Student: The target is a carboxypeptidase family protein from Actinoplanes: MARPLTPPTQRAGRVVDTSGRPVPYAIVVIVSGSVPMPEIALRTDADGRFGLRLPPGIFTLRAHGPDGSGDTAVEAGTAGDEIVITITPQTVAEGE
The starting design is an 81-residue minibinder: QNGRPFLLIPARKYSRSELRRLARKFIKYLKEYYPDSPVYVMIERNNKDGSVTARELGPYPNEESNIDKIVEDIEKVLKEQ

Folding the sequences together gives this model.
């Protein structure tokens, strides 16, 4: 298996709901990307945070929480802001 | 930051050779970028009702010598359908 030509860059991320509250236990996956990556999933910590090393490229990440999911596009390869993935709670009937 | 990486295995049919390749690729990634991380595996099933069931395995040493055990354990979980 060939290695990436450019080493991955560490990126910090956070999964939140539509009110900006952290979503612990969210599962973050790489849905697609412009360069090959191993099959990776991350689980957010108690504060909804995760870290991921990405080579230069364009990636779509998806977060799955207990109540729903969300996608975001990420451009990696230079310094970038924290990745934020917002979960839309599609199954929540609790009046959010 | 916490958010250790897992080897993601969506539930479907795999050959043993395919599982070995996935595990080896993940271990090489860990050795390069997360050398202190053990291997954890997440086996994910998307159910018909839209829910997701996940089973976690690990920790395993992040060494290629453990690939066969990791694959065997994955196969057992996939068979528990």
């Amino acid at each position: 298996m060939a290695r990436p030509l450019t080493p991955p860059t560490q990126r910090a991320g956070r999964v939140v709901d539509t009110s900006g509250r952290p979503v612990p236990y969210a599962i973050v996956v790489i849905v697609s990307g412009s360069v090959p990556m191993p099959e990776i999933a991350l689980r957010t910590d108690a504060d909804g945070r995760f870290g991921l090393r990405l080579p230069p490229g364009i990636f779509t990440l998806r977060a799955h929480g207990p109540d729903g999911s969300g996608d975001t596009a990420v451009e990696a390869g230079t310094a970038g802001d924290e990745i934020v993935i917002t979960i839309t709670p599609q199954t929540v009937a609790e009046g959010e | 930051q916490n958010g250790r990486p897992f080897l993601l295995i969506p539930a479907r049919k795999y050959s043993r050779s395919e599982l070995r390749r996935l595990a080896r690729k993940f271990i090489k990634y860990l050795k390069e970028y997360y050398p202190d991380s053990p291997v954890y595996v997440m086996i994910e099933r998307n159910n018909k009702d839209g829910s997701v069931t996940a089973r976690e395995l690990g920790p395993y040493p992040n060494e290629e010598s453990n690939i066969d055990k990791i694959v065997e354990d994955i196969e057992k979980v996939l068979k528990e359908q």
How does it sit?

Tutor: Structures and outcomes here are all computed, with each effect drawn from comparing predicted interfaces rather than from measurement. The binder's first strand pairs with the target, Phe6 and Leu8 making backbone hydrogen bonds to target Ala41 and Glu39. Its first helix lays Lys25, Phe26 and Tyr29 over the target's Met37 to Ile40, while Tyr33 and Tyr34 meet target Arg53. Binder Met42 rests on target Ile27, and binder Glu56 forms a salt bridge with target Arg43.

Student: Is the binder variant p.Pro5Ser + p.Glu44Met an improvement on the start?

Tutor: Yes, a predicted improvement, and it becomes the incumbent. Ser5, like proline, only grazes the target. Glu44 brushed target Ile27 and His64, whereas Met44 packs against target Val29, plausibly suiting that nonpolar surface. Binder Phe6 and Val52 also gain packing, though neither replacement can be credited alone.

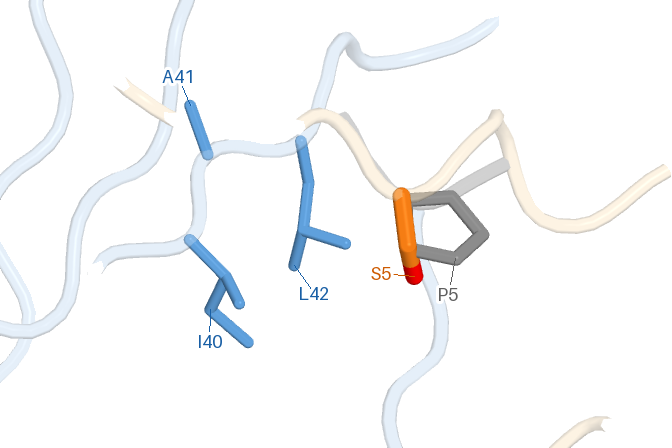
Binder p.Pro5Ser beside target Ile40, Ala41 and Leu42, with the old side chain gray, the new one orange and target residues blue. Dashes in these pictures mark polar contacts in a single prediction; the text follows the consensus of the predictions, so the two can differ.

Student: Does p.Asn2His + p.Tyr34Val + p.Met42Phe + p.Glu56Gly improve binding, or is it a liability?

Tutor: It's a large predicted liability. His2 makes a backbone hydrogen bond with target Gly51, but Val34 loses tyrosine's hydrogen bond and packing with target Arg53. Phe42 leans on target Arg43 instead of Ile27, and Gly56 gives up the salt bridge. Any of these could contribute.

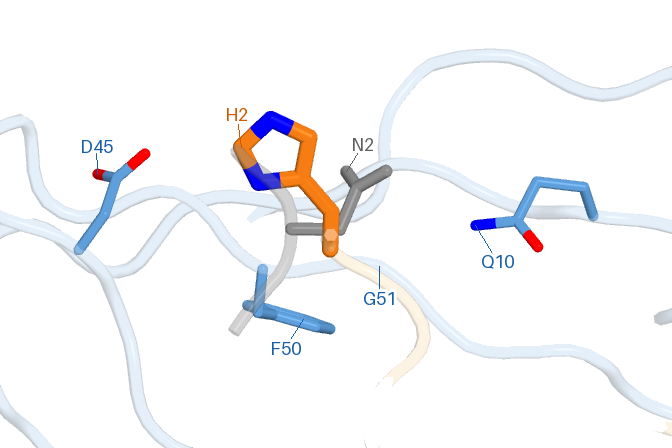
Binder p.Asn2His near target Asp45, Phe50 and Gly51.

Student: Will the target be bound less tightly after p.Asn2Glu + p.Leu7Val + p.Leu8Asn + p.Glu56Leu?

Tutor: Yes, far less tightly, by prediction. On the first strand, Val7 stays peripheral and Asn8 keeps its backbone bond, but this short polar side chain no longer reaches target Val29. Glu2 loses contact with target Phe50 and Gly51, and Leu56 cannot form the salt bridge.

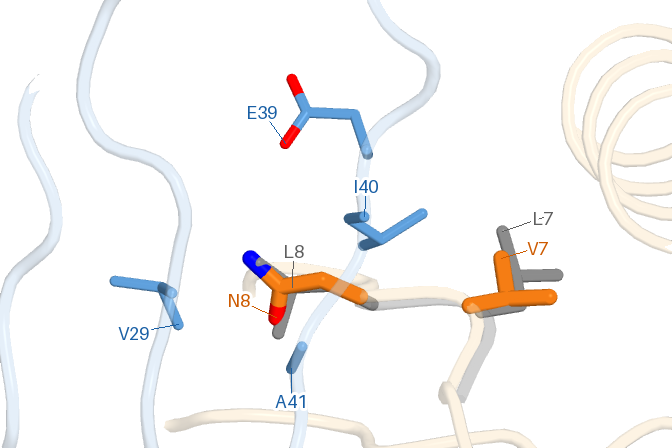
Binder p.Leu8Asn and p.Leu7Val with target Val29, Glu39, Ile40 and Ala41.

Student: Is p.Gln1Asn + p.Met42Glu an improvement over the incumbent?

Tutor: No, it's a large predicted step backward, and the binder cannot be placed reliably, so new contacts are unknown. Gln1 only skimmed target Asp45, so I suspect the charge introduced on the second strand, where Met42 covered the target's hydrophobic Ile27.

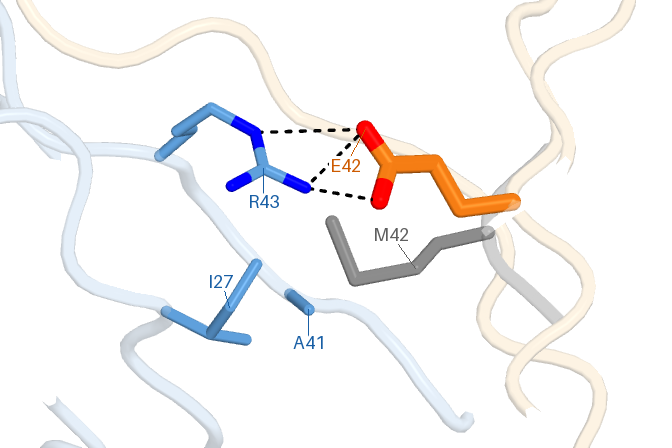
Binder p.Met42Glu with target Ile27, Ala41 and Arg43.

Student: Does p.Ser5Val + p.Leu22Ala + p.Met44Glu + p.Asn46Asp help or hurt?

Tutor: Neither; it's predicted to be neutral, so the incumbent stays. Val5 gains packing on target Ile40 and Leu42, while Glu44 loses target Val29, and the two may cancel. Binder positions 22 and 46 make no lasting contact before or after.

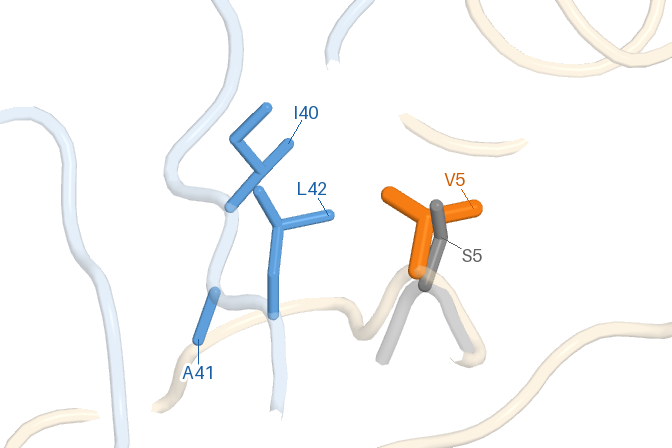
Binder p.Ser5Val beside target Ile40, Ala41 and Leu42.

Student: Will binding be weaker after p.Phe26Tyr + p.Glu56Ala?

Tutor: No, it's expected to be about equally tight. Tyr26 on the helix covers target Ile40 as phenylalanine did. Ala56 loses the salt bridge to target Arg43, while binder Asn2 gains a backbone bond to target Gly51. The bridge therefore looks dispensable, at least here.

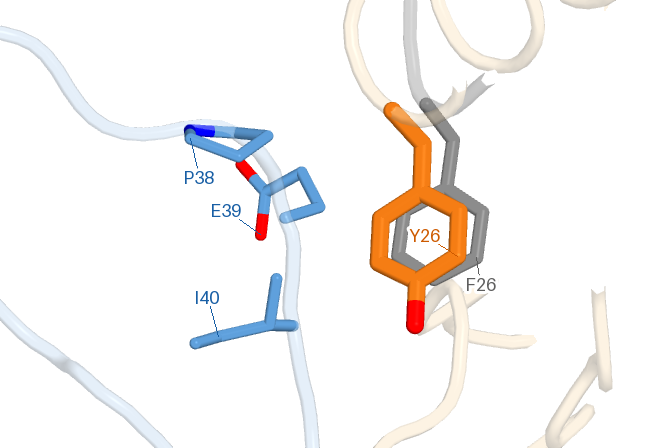
Binder p.Phe26Tyr with target Pro38, Glu39 and Ile40.

Student: Is p.Leu8Phe + p.Val52Ile an improvement?

Tutor: No, it's on par in the predictions. Phe8 keeps leucine's backbone bond and its packing on target Val29, Glu39, Ile40 and Ala41, so an aromatic ring apparently fits. On the third strand, Ile52 only grazes target His64, where valine packed, while binder Met42 gains target Arg43.

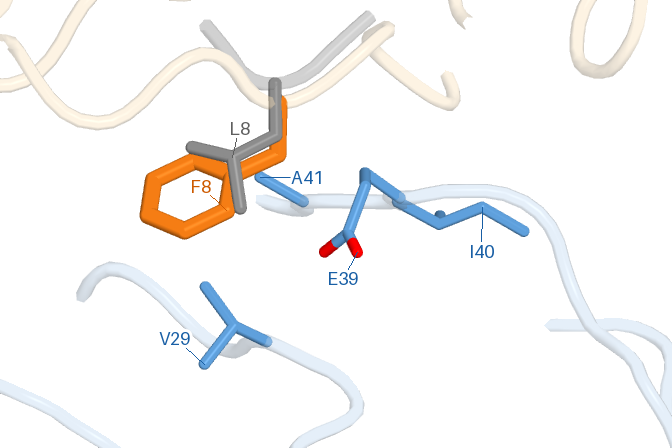
Binder p.Leu8Phe against target Val29, Glu39, Ile40 and Ala41.

Student: Is p.Leu8Gln + p.Val52Glu a gain or a liability?

Tutor: A large predicted liability. The contacts don't explain it well: Gln8 keeps leucine's partners, and Glu52 adds a hydrogen bond to target His64, though binder Phe6 loses target Arg43. Perhaps burying polar groups in place of hydrophobic ones costs more in lost hydration than it returns.

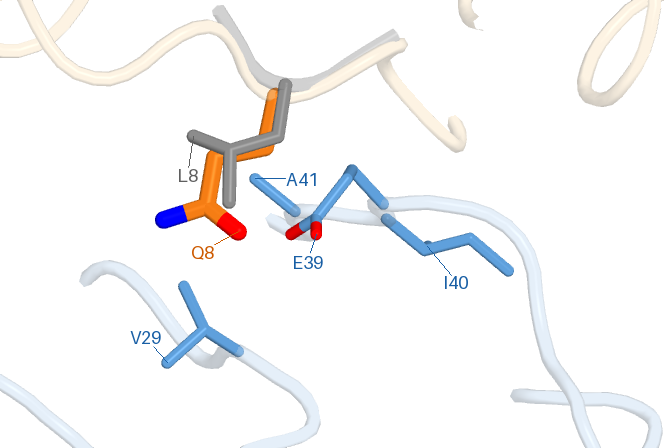
Binder p.Leu8Gln against target Val29, Glu39, Ile40 and Ala41.

Student: Will the target be held less tightly after p.Ser5Gln + p.Tyr33Phe?

Tutor: No, about as tightly, as modelled. Gln5 packs on target Leu42 and hydrogen-bonds to the backbone of target Gly51. Phe33 loses a hydrogen bond to target Arg53 but still packs on it and on Pro8, so the ring may be what counts. The incumbent stands.

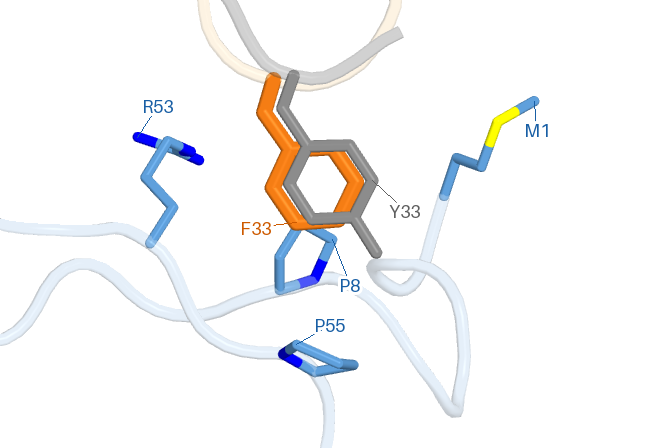
Binder p.Tyr33Phe near target Pro8, Arg53 and Pro55.

Student: Does p.Leu22Met + p.Glu64Asp improve on the incumbent?

Tutor: Yes, it's a predicted improvement, and both replacements carry forward. Leu22 on the first helix had no stable contact, but the longer, flexible Met22 reaches target Glu39. Binder Phe26 also gains target Pro38, and Met42 takes over from Phe6 against target Arg43. Binder position 64 stays clear of the target, making Met22 the likelier cause.

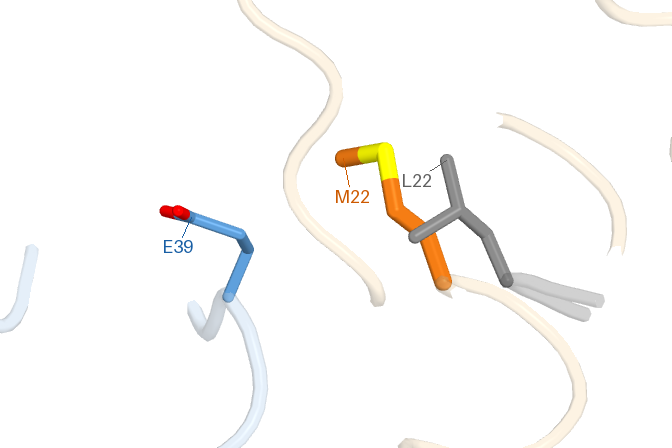
Binder p.Leu22Met beside target Glu39.

Student: Does p.Leu8Arg + p.Ala54Met improve binding or impair it?

Tutor: Neither; the prediction is neutral. Arg8 keeps leucine's contacts and adds a salt bridge with target Glu39. Its long aliphatic stem may stand in for leucine while the acid offsets its charge. Met54, like alanine, only brushes the target.

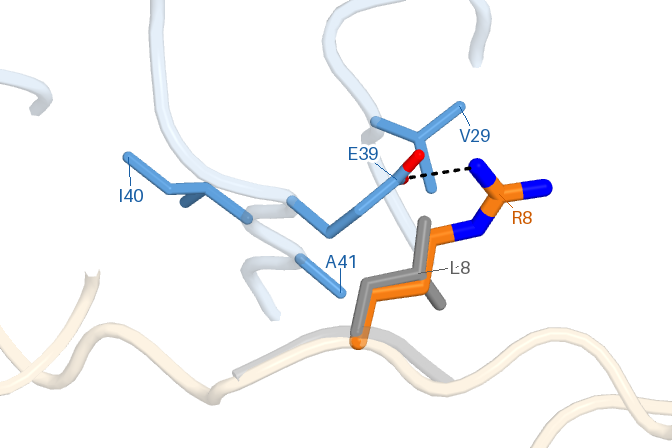
Binder p.Leu8Arg with target Val29, Glu39, Ile40 and Ala41.

Student: Will binding loosen after p.Leu8Gln + p.Glu56Arg?

Tutor: Yes, it's predicted to loosen. Gln8 again keeps the contacts, but without leucine's hydrophobicity or arginine's charge pairing. Arg56 swaps the salt bridge for a positive charge close to target Arg43, which probably repels. Their shares can't be separated.

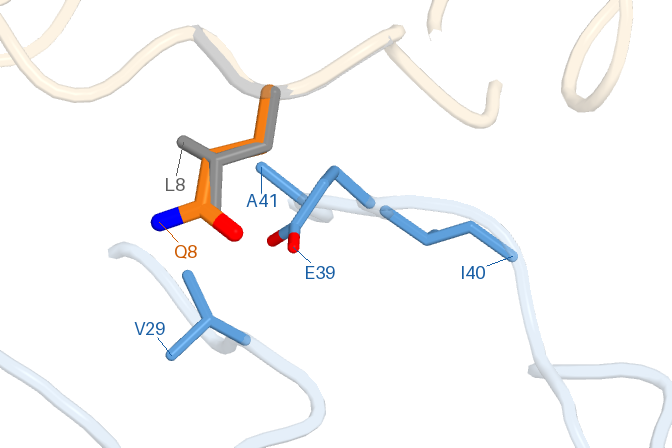
Binder p.Leu8Gln beside target Val29, Glu39, Ile40 and Ala41.

Student: Is p.Arg4Ala + p.Met42Phe an improvement?

Tutor: No, a large predicted step backward. Loop position 4 grazes target Ala41 and Leu42 either way. Phe42 keeps target Ile27 and Arg43 and adds Ala41, so lost contacts aren't the explanation. A rigid ring may fit less comfortably than methionine, though losing Arg4 could also matter.

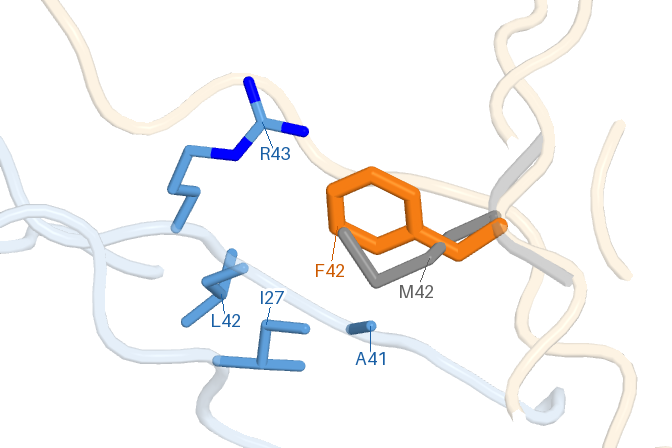
Binder p.Met42Phe with target Ile27, Ala41, Leu42 and Arg43.

Student: Is p.Pro10Arg + p.Ala11Val + p.Leu30Met + p.Asn46Ile a benefit or a liability?

Tutor: It improves predicted binding and becomes the incumbent. On the second strand, Ile46 packs against target His64, which asparagine only skimmed, and a branched hydrocarbon plausibly suits that ring. The other replacements make no persistent target contact, but could help indirectly through the binder's fold.

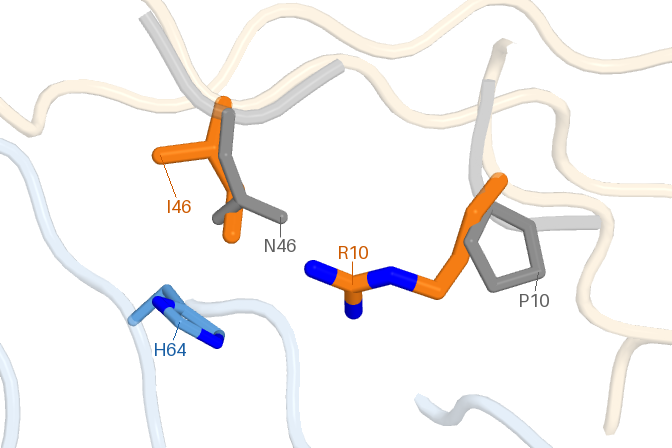
Binder p.Asn46Ile and p.Pro10Arg, with target His64.

Student: Will the target be bound less tightly after p.Glu32Asp + p.Met42Arg?

Tutor: Yes, much less tightly, in the model. Helix position 32 just brushes target Arg3 either way. Arg42 abandons target Ile27 and puts a like charge near target Arg43, the probable trouble. Binder Glu56 also loses its salt bridge, and Val52 its packing on target His64.

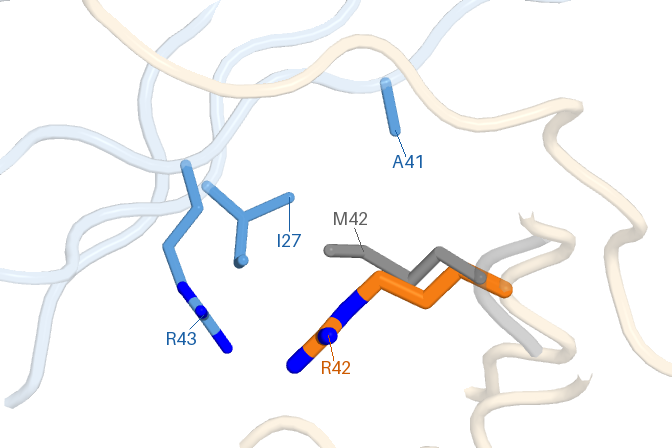
Binder p.Met42Arg near target Ile27, Ala41 and Arg43.

Student: Is p.Lys25Asp + p.Glu72Asp better than the incumbent?

Tutor: No, it's predicted to be on par. Lys25 packed on target Pro38, which the shorter Asp25 scarcely reaches, so that contact seems to contribute little. Position 72, on the binder's second helix, stays off the interface.

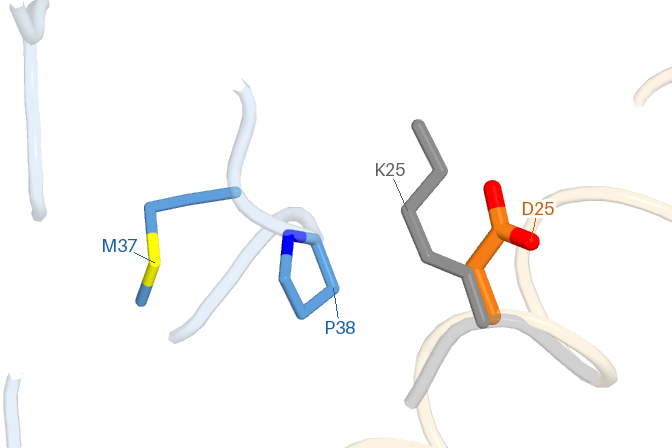
Binder p.Lys25Asp near target Met37 and Pro38.

Student: Does p.Lys25Asp + p.Asp36Asn improve binding, or is it a liability?

Tutor: Neither; it's computed to be neutral, and the incumbent stays. Asp25 again retreats from target Pro38, and binder loop position 36 has no regular partner. Position 25 apparently tolerates either charge.

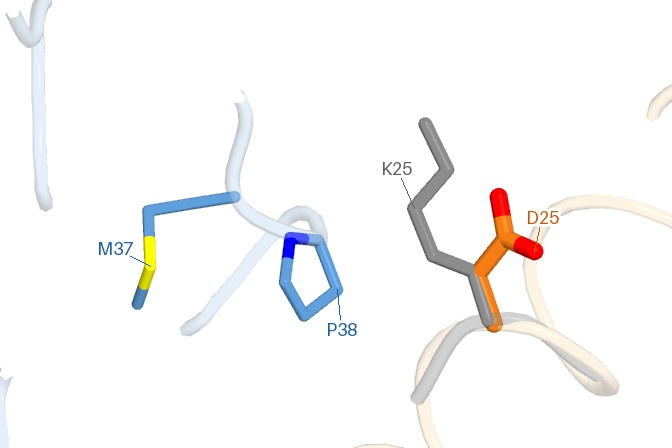
Binder p.Lys25Asp beside target Met37 and Pro38.

Student: Which design is best overall?

Tutor: The one carrying p.Pro5Ser + p.Pro10Arg + p.Ala11Val + p.Leu22Met + p.Leu30Met + p.Glu44Met + p.Asn46Ile + p.Glu64Asp. It is predicted to bind far better than the start, with a confidently modelled interface.
Its sequence is: QNGRSFLLIRVRKYSRSELRRMARKFIKYMKEYYPDSPVYVMIMRINKDGSVTARELGPYPNEDSNIDKIVEDIEKVLKEQ

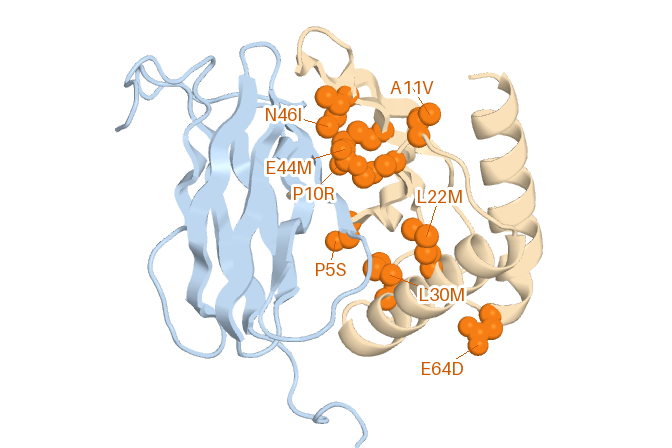
The final complex, with the target pale blue, the binder pale orange and side chains that differ from the start as orange spheres.

Student: What does this target want from a binder?

Tutor: The predictions favor a strand pairing with target Ala41 and Glu39 through binder positions 6 and 8. At 8, they favor leucine, tolerate phenylalanine or arginine, and count against asparagine and glutamine. Aromatic side chains at binder 26, 29, 33 and 34 cover the target's Met37 to Ile40 and Arg53, although 29 was never varied.

They also favor methionine at binder 42, over target Ile27: every variant with phenylalanine, glutamate or arginine there fares far worse, though always alongside other replacements. The gains accompany added hydrophobic packing, with Met22 on target Glu39, Met44 on Val29 and Ile46 beside Val52 on His64. Binder positions 5 and 25 are permissive, and Glu56's salt bridge appears optional. The modelled risks to avoid are burying polar groups on the hydrophobic patch and placing positive charge beside target Arg43.